# Mutating a minibinder against a streptococcal four-helix bundle

The binder covers a mostly helical surface of a four-helix bundle protein from Streptococcus, where aromatic and aliphatic side chains lie among charged residues and adjoining loops.

Target sequence: MKFHTHTDFDKSHLTFYDCQIIHEQILDSSNKLDNEFQEYWKELLTSCIEYTEARAKWLLLSREEKMNFDSTRTTIHNKVIHNLKLIRALALENNKDCSWYEKFQEDRKRIGDFANYLVYSYAINAR

Starting binder, 64 residues: MKRAKELLEELKKKYDTFSPEQRKAYYLIKEEYQSLERDPNPDPGDIEFVADFLIFMVKVVNAQ

This is the structural model for those sequences.
Amino acid sequence: MKFHTHTDFDKSHLTFYDCQIIHEQILDSSNKLDNEFQEYWKELLTSCIEYTEARAKWLLLSREEKMNFDSTRTTIHNKVIHNLKLIRALALENNKDCSWYEKFQEDRKRIGDFANYLVYSYAINAR
Amino acid sequence: MKRAKELLEELKKKYDTFSPEQRKAYYLIKEEYQSLERDPNPDPGDIEFVADFLIFMVKVVNAQ
Repeated sequence: MKFHTHTDFDKSHLTFYDCQIIHEQILDSSNKLDNEFQEYWKELLTSCIEYTEARAKWLLLSREEKMNFDSTRTTIHNKVIHNLKLIRALALENNKDCSWYEKFQEDRKRIGDFANYLVYSYAINAR
Repeated sequence: MKRAKELLEELKKKYDTFSPEQRKAYYLIKEEYQSLERDPNPDPGDIEFVADFLIFMVKVVNAQ
């Protein structure tokens, strides 16, 4: 059964708070000391960093250069999706909640919003 | 956008206390803010995300 959430139908974005909830749900459904989780999380963060840096570069490009960069953005985006699926699979294997994954709705912009969130929140809390 | 600018000024005052990673986050979000400020038709969701993230960052740096 799917309940109506605070995520509005007319939005193509995850809000900051949606991302915060997803982040907390992933960590609550995971064993942070497990080596397999640590490796998948590290790979996720690496791909999110690549995404955030690619977006920053993309924002500075001309219209023509943005079009030429699009295949690179797609490849990076697919890495983020892949890494999220690995963490989801680990949660399923351990009989943990993985419903957080459904909030992305397989939407490139939502995945990108979460990638940006994760990079910025990790950078802020790295101390 | 006025609120985001004020939050960036508050963070700037604490810049000397930032870790290298916090400094990177500060410049990345500042660049995003500036890009949105120059955009004649910015995505409202991106504006809200930047503001919310800045509020979050202020809370974190004030607690350290």

All structures and outcomes here are computed rather than measured, with each change in binding reflecting how a model rates that variant's predicted interface. Mutations are always in the binder, and each variant is compared with the template, the best design so far.

## 1. G45->S

Problem: What does G45->S, early in helix 3, do?

Solution: Predicted binding is about the same, so the template stays. Glycine only grazes target H13, while serine rests against it, apparently to little effect.

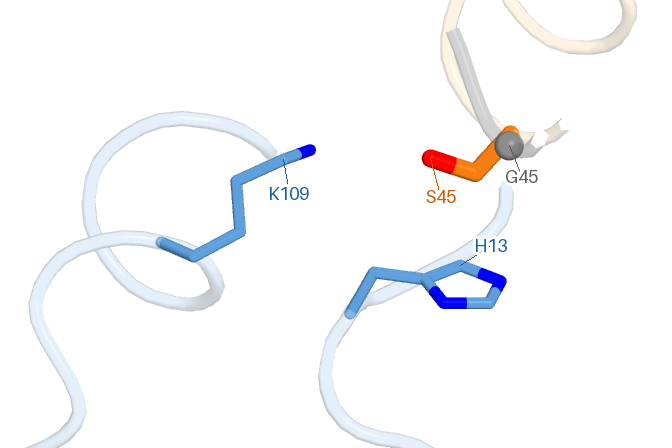
G45->S beside target H13 and K109, with the old side chain gray, the new one orange and target residues blue. In every panel, a dashed line is a polar contact in that particular model; the discussion ignores those that don't recur across predictions.

## 2. D43->S and E48->A

Problem: How do D43->S, in the loop before helix 3, and E48->A, within that helix, fare together?

Solution: The pair is expected to hurt and is dropped. Binder D43 hydrogen-bonds to target H13, while binder E48 has no consistent partner. The variant cannot be placed reliably, leaving the cause unclear.

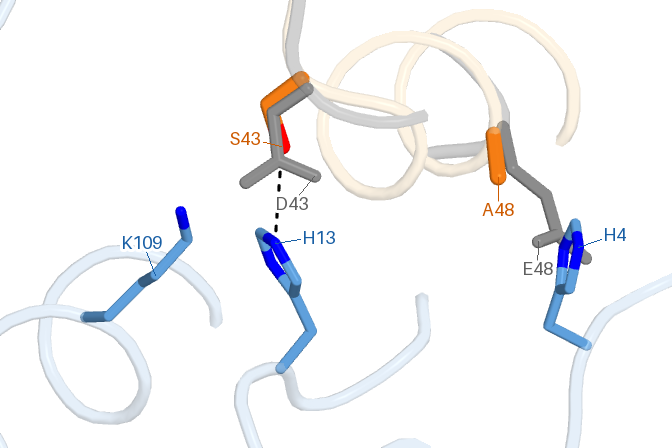
D43->S and E48->A with target H4, H13 and K109.

## 3. E31->W and D52->M

Problem: What follows from E31->W in helix 2 and D52->M in helix 3?

Solution: Predicted affinity hardly moves, and neither is kept. Tryptophan lies against target A56 and L60, which glutamate only brushes. Methionine retains aspartate's contacts with target F16 and Y17.

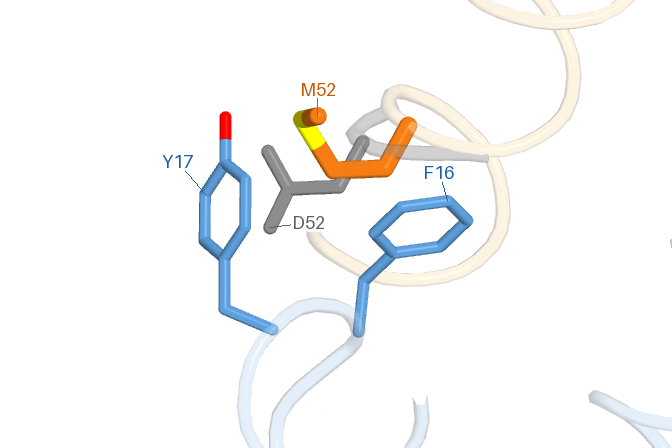
D52->M beside target F16 and Y17.

## 4. F56->Q

Problem: How does F56->Q in helix 3 affect the design?

Solution: The calculation is indifferent, so the template stands. Glutamine keeps the contact with target F16 but gives up target S121 and I124, suggesting that the ring is dispensable here.

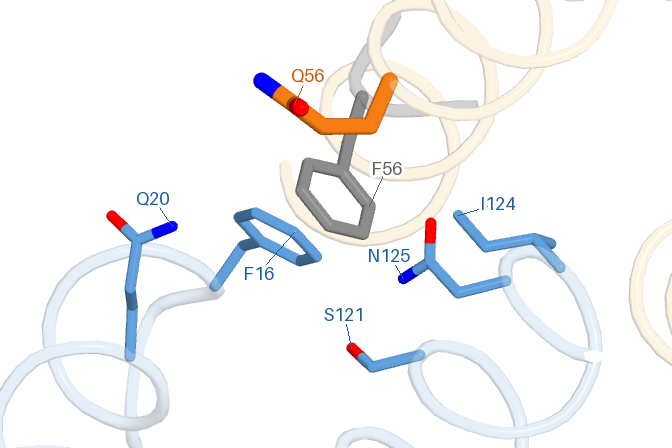
F56->Q among target F16, S121 and I124.

## 5. Q22->W and F53->M

Problem: What happens with Q22->W in helix 2 and F53->M in helix 3?

Solution: Predicted affinity falls, and both are discarded. In the template, Q22 hydrogen-bonds to the backbone of target I124, and binder F53 meets target F16 and Y120. The variant's placement is uncertain, and neither mutation can be singled out.

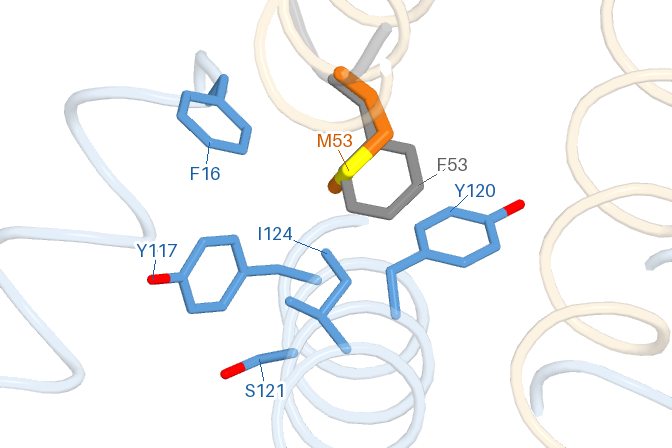
F53->M near target F16, Y117 and Y120.

## 6. D43->N

Problem: What is the effect of removing a loop charge with D43->N?

Solution: Modelled binding holds level, and the template remains. The hydrogen bond to target H13 gives way to a glancing contact with target K109, so that bond seems to contribute little.

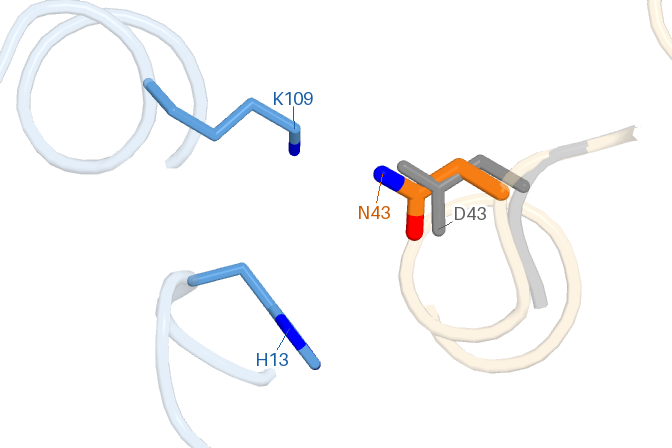
D43->N with target H13 and K109.

## 7. E21->P and E31->V

Problem: How do E21->P and E31->V, both in helix 2, compare with the template?

Solution: They are predicted to improve binding greatly, and this variant becomes the template. Proline keeps glutamate's contacts with target A123 and A126. Valine settles against target A56, L59 and L60, a nonpolar patch that glutamate only skims. Binder E32 gains packing against target R55 and L59, binder R38 hydrogen-bonds to the target's L59 backbone, and binder D52 leaves target Y17.

Valine plausibly suits the patch, and proline may steady the helix's first turn, but their contributions are not separated.

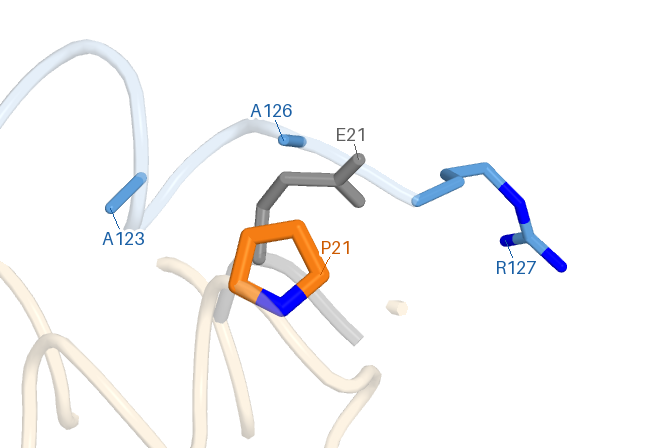
E21->P beside target A123, A126 and R127.

## 8. Q22->L and E32->T

Problem: What do Q22->L and E32->T in helix 2 bring?

Solution: The calculation strongly disfavors them, so neither stays. Leucine touches target A123 and I124 but cannot form glutamine's hydrogen bond. Threonine loses the salt bridge to target R55 and scarcely reaches target L59 and Y120. Among other shifts, binder S19 loses its hydrogen bond to the target's A126 backbone. These polar losses probably outweigh any new packing.

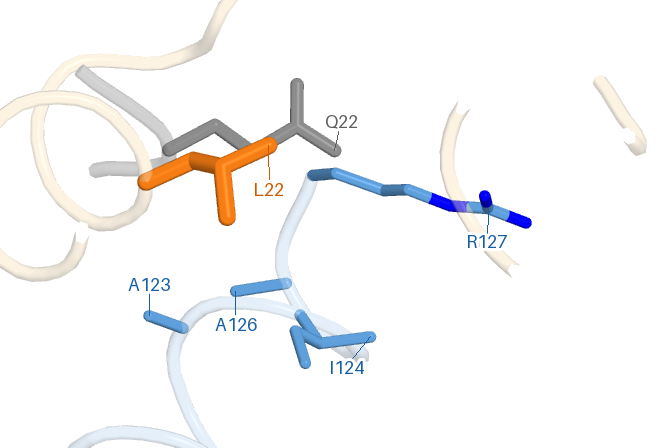
Q22->L near target A123, I124 and A126.

## 9. F49->Q and F56->D

Problem: What comes of making helix 3 more polar with F49->Q and F56->D?

Solution: The pair is predicted to impair binding and is set aside. Position 49 trades packing against target T15, F16, C19 and D113 for hydrogen bonds to target N116 and the D113 backbone. Position 56 keeps target F16 but loses I124. Reduced nonpolar burial is a plausible cause, despite a new salt bridge from binder D46 to target R55.

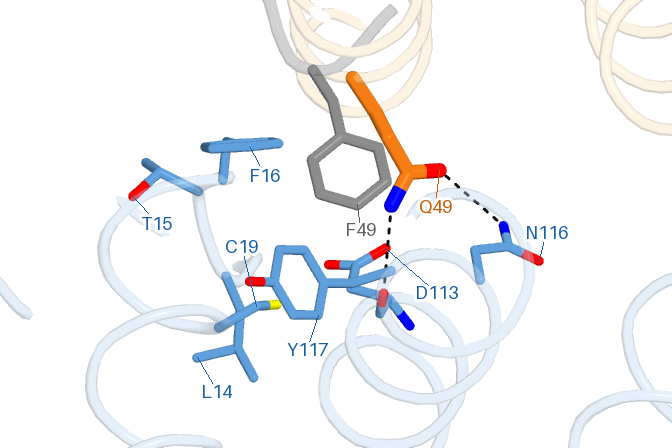
F49->Q among target T15, F16, C19, D113 and N116.

## 10. Q22->W and E32->Q

Problem: How does Q22->W fare alongside E32->Q in helix 2?

Solution: Predicted affinity falls sharply, and the template is retained. No dependable structure of the complex emerges. Glutamine lacks the charge for a salt bridge to target R55, and tryptophan may disrupt the hydrogen bond to target I124, so either could be responsible.

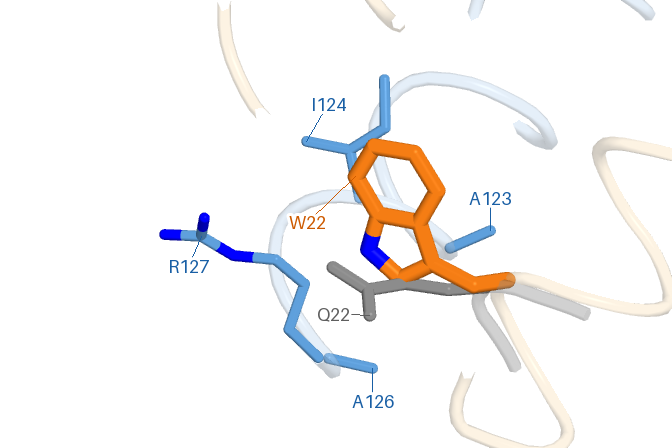
Q22->W with target A123, I124 and A126.

## 11. V31->D

Problem: What does V31->D in helix 2 do?

Solution: It is expected to hurt badly, so valine stays. Aspartate withdraws from target A56 and L60 and only grazes L59, while binder R38 loses its hydrogen bond. A short, charged side chain seems poorly suited to this nonpolar patch.

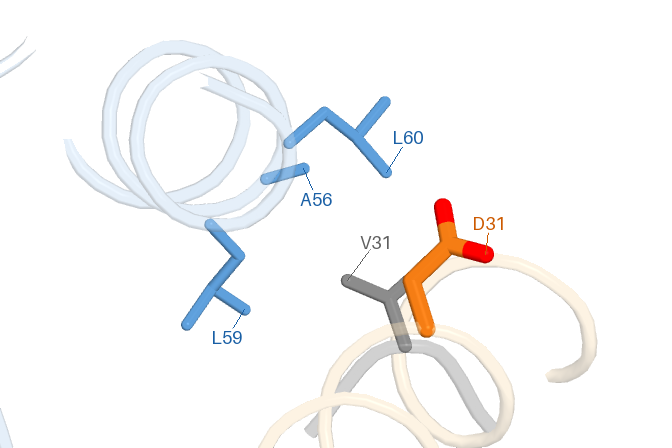
V31->D beside target A56, L59 and L60.

## 12. S35->L

Problem: What results from S35->L, one turn further along helix 2?

Solution: Computed binding is much weaker, and serine is kept. Both residues contact target L59, but with leucine, binder V31 loses target A56 and L59, and binder K24 loses packing against target E53. The extra bulk may push the helix out of place.

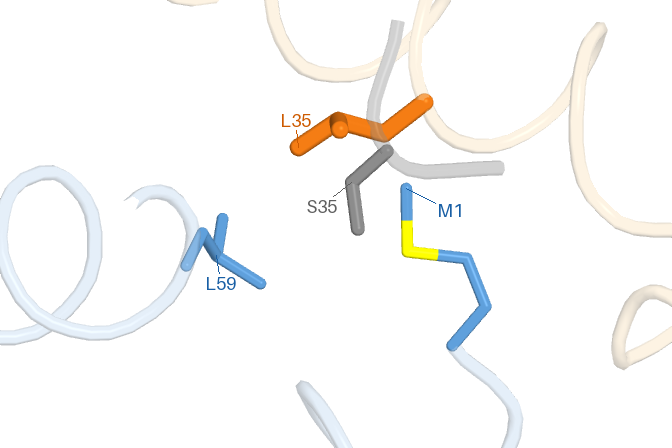
S35->L with target M1 and L59.

## 13. R38->M and D43->E

Problem: How do R38->M in helix 2 and D43->E in the following loop perform?

Solution: They are disfavored by the calculation and dropped. Methionine forfeits arginine's hydrogen bond to the target's L59 backbone and finds no lasting contact. Position 43 merely shifts a faint contact from target H13 to S12. The lost bond is the likelier cause, though it is not tested alone.

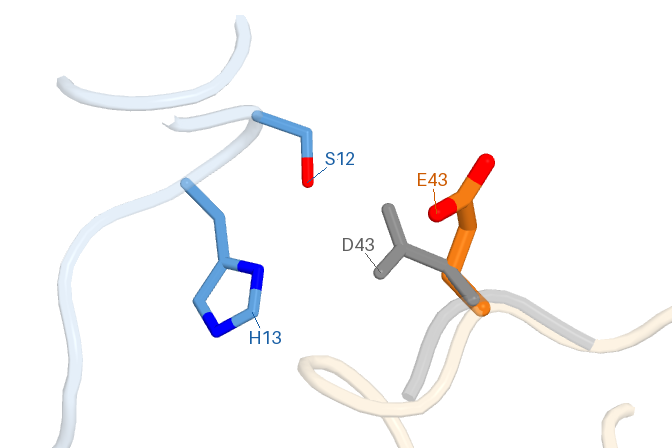
D43->E near target S12 and H13.

## 14. E32->D

Problem: What happens when E32->D shortens an acidic side chain in helix 2?

Solution: Predicted affinity falls, so glutamate remains. Aspartate keeps the salt bridge to target R55 and adds a hydrogen bond to target Y120, but loses packing against target R55 and L59. Length appears to matter even when charge is preserved.

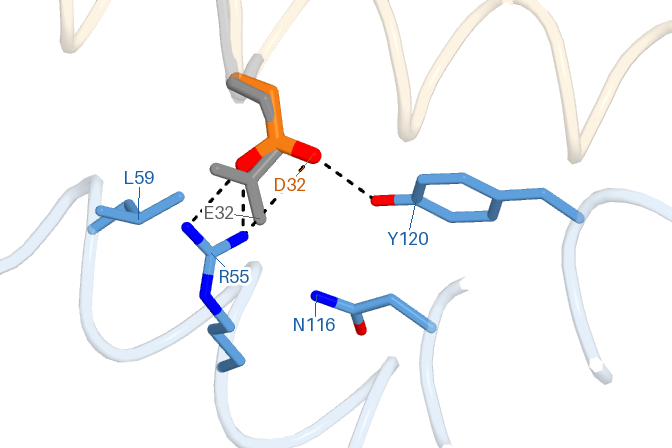
E32->D among target R55, L59 and Y120.

## 15. F53->A

Problem: What is the effect of F53->A in helix 3?

Solution: It is expected to help and joins the template. Alanine still meets target F16 and Y120 but releases Y117, while binder F49 gains target N116, Y117 and Y120. Removing one ring may let its neighbor fit better. The earlier methionine here came with Q22->W, so it offers no clean comparison.

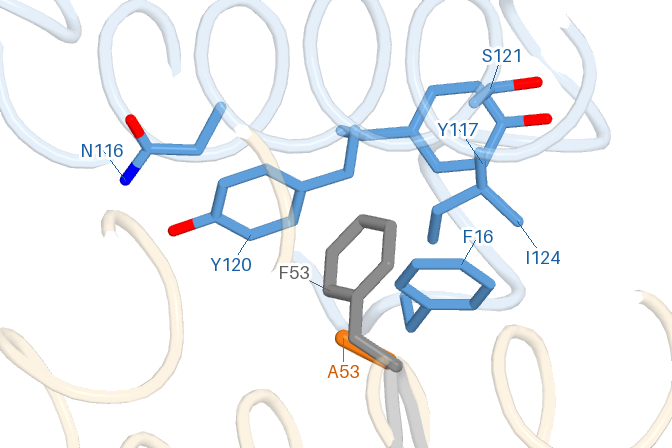
F53->A with target F16, N116, Y117 and Y120.

## 16. D43->H and Q64->M

Problem: What do D43->H in the loop and Q64->M at the C-terminus change?

Solution: Predicted binding is essentially unchanged, and neither is adopted. Histidine sits more fully against target H13 than aspartate does, and methionine, like glutamine, contacts target R127. Binder F49 loses target N116.

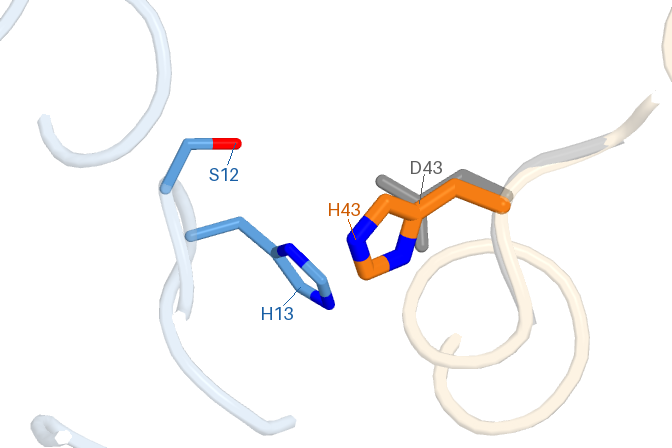
D43->H beside target S12 and H13.

## 17. M57->Q

Problem: How does M57->Q in helix 3 fare?

Solution: The calculation shows no clear preference, so methionine stays. Either side chain lies against target I124. Binder A25 gains contact with that residue too, while binder F49 loses target N116.

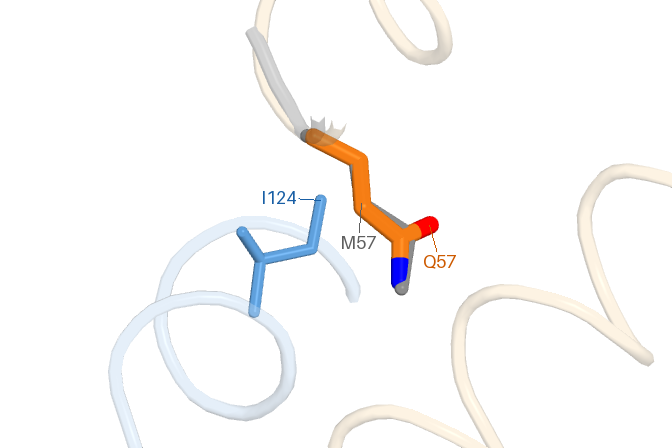
M57->Q next to target I124.

## What this target wants from a binder

The best design is variant 15, which carries E21->P, E31->V and F53->A and is predicted to bind far better than the start.

Final sequence: MKRAKELLEELKKKYDTFSPPQRKAYYLIKVEYQSLERDPNPDPGDIEFVADALIFMVKVVNAQ

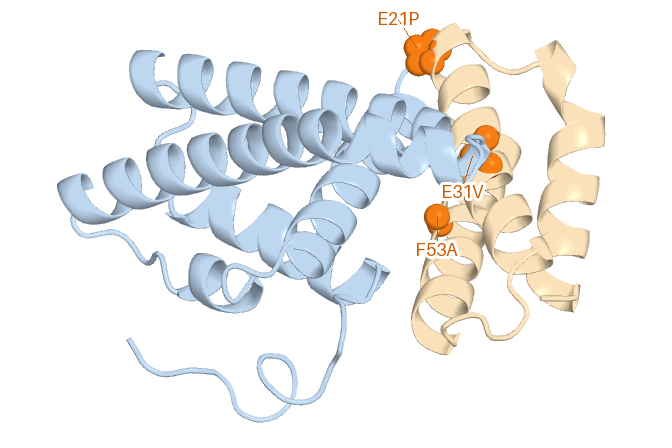
The final complex, with the target pale blue, the binder pale orange and side chains that differ from the start as orange spheres.

On binder helix 2, the predictions favor a compact nonpolar valine at 31 against target A56, L59 and L60, glutamate at 32 to reach target R55, and a small residue at 35. Proline at 21 is also favored, as are the hydrogen bonds from binder Q22 and R38 to the target backbone, though that evidence comes from paired mutations.

On helix 3, they favor alanine at 53 and probably an aromatic ring at 49, lying against target F16, Y117 and Y120. Binder positions 43, 45, 56 and 57 each tolerate a neutral polar substitution.

The predictions argue against aspartate at 31, a shorter side chain at 32, leucine's bulk at 35, and making 49 and 56 polar together.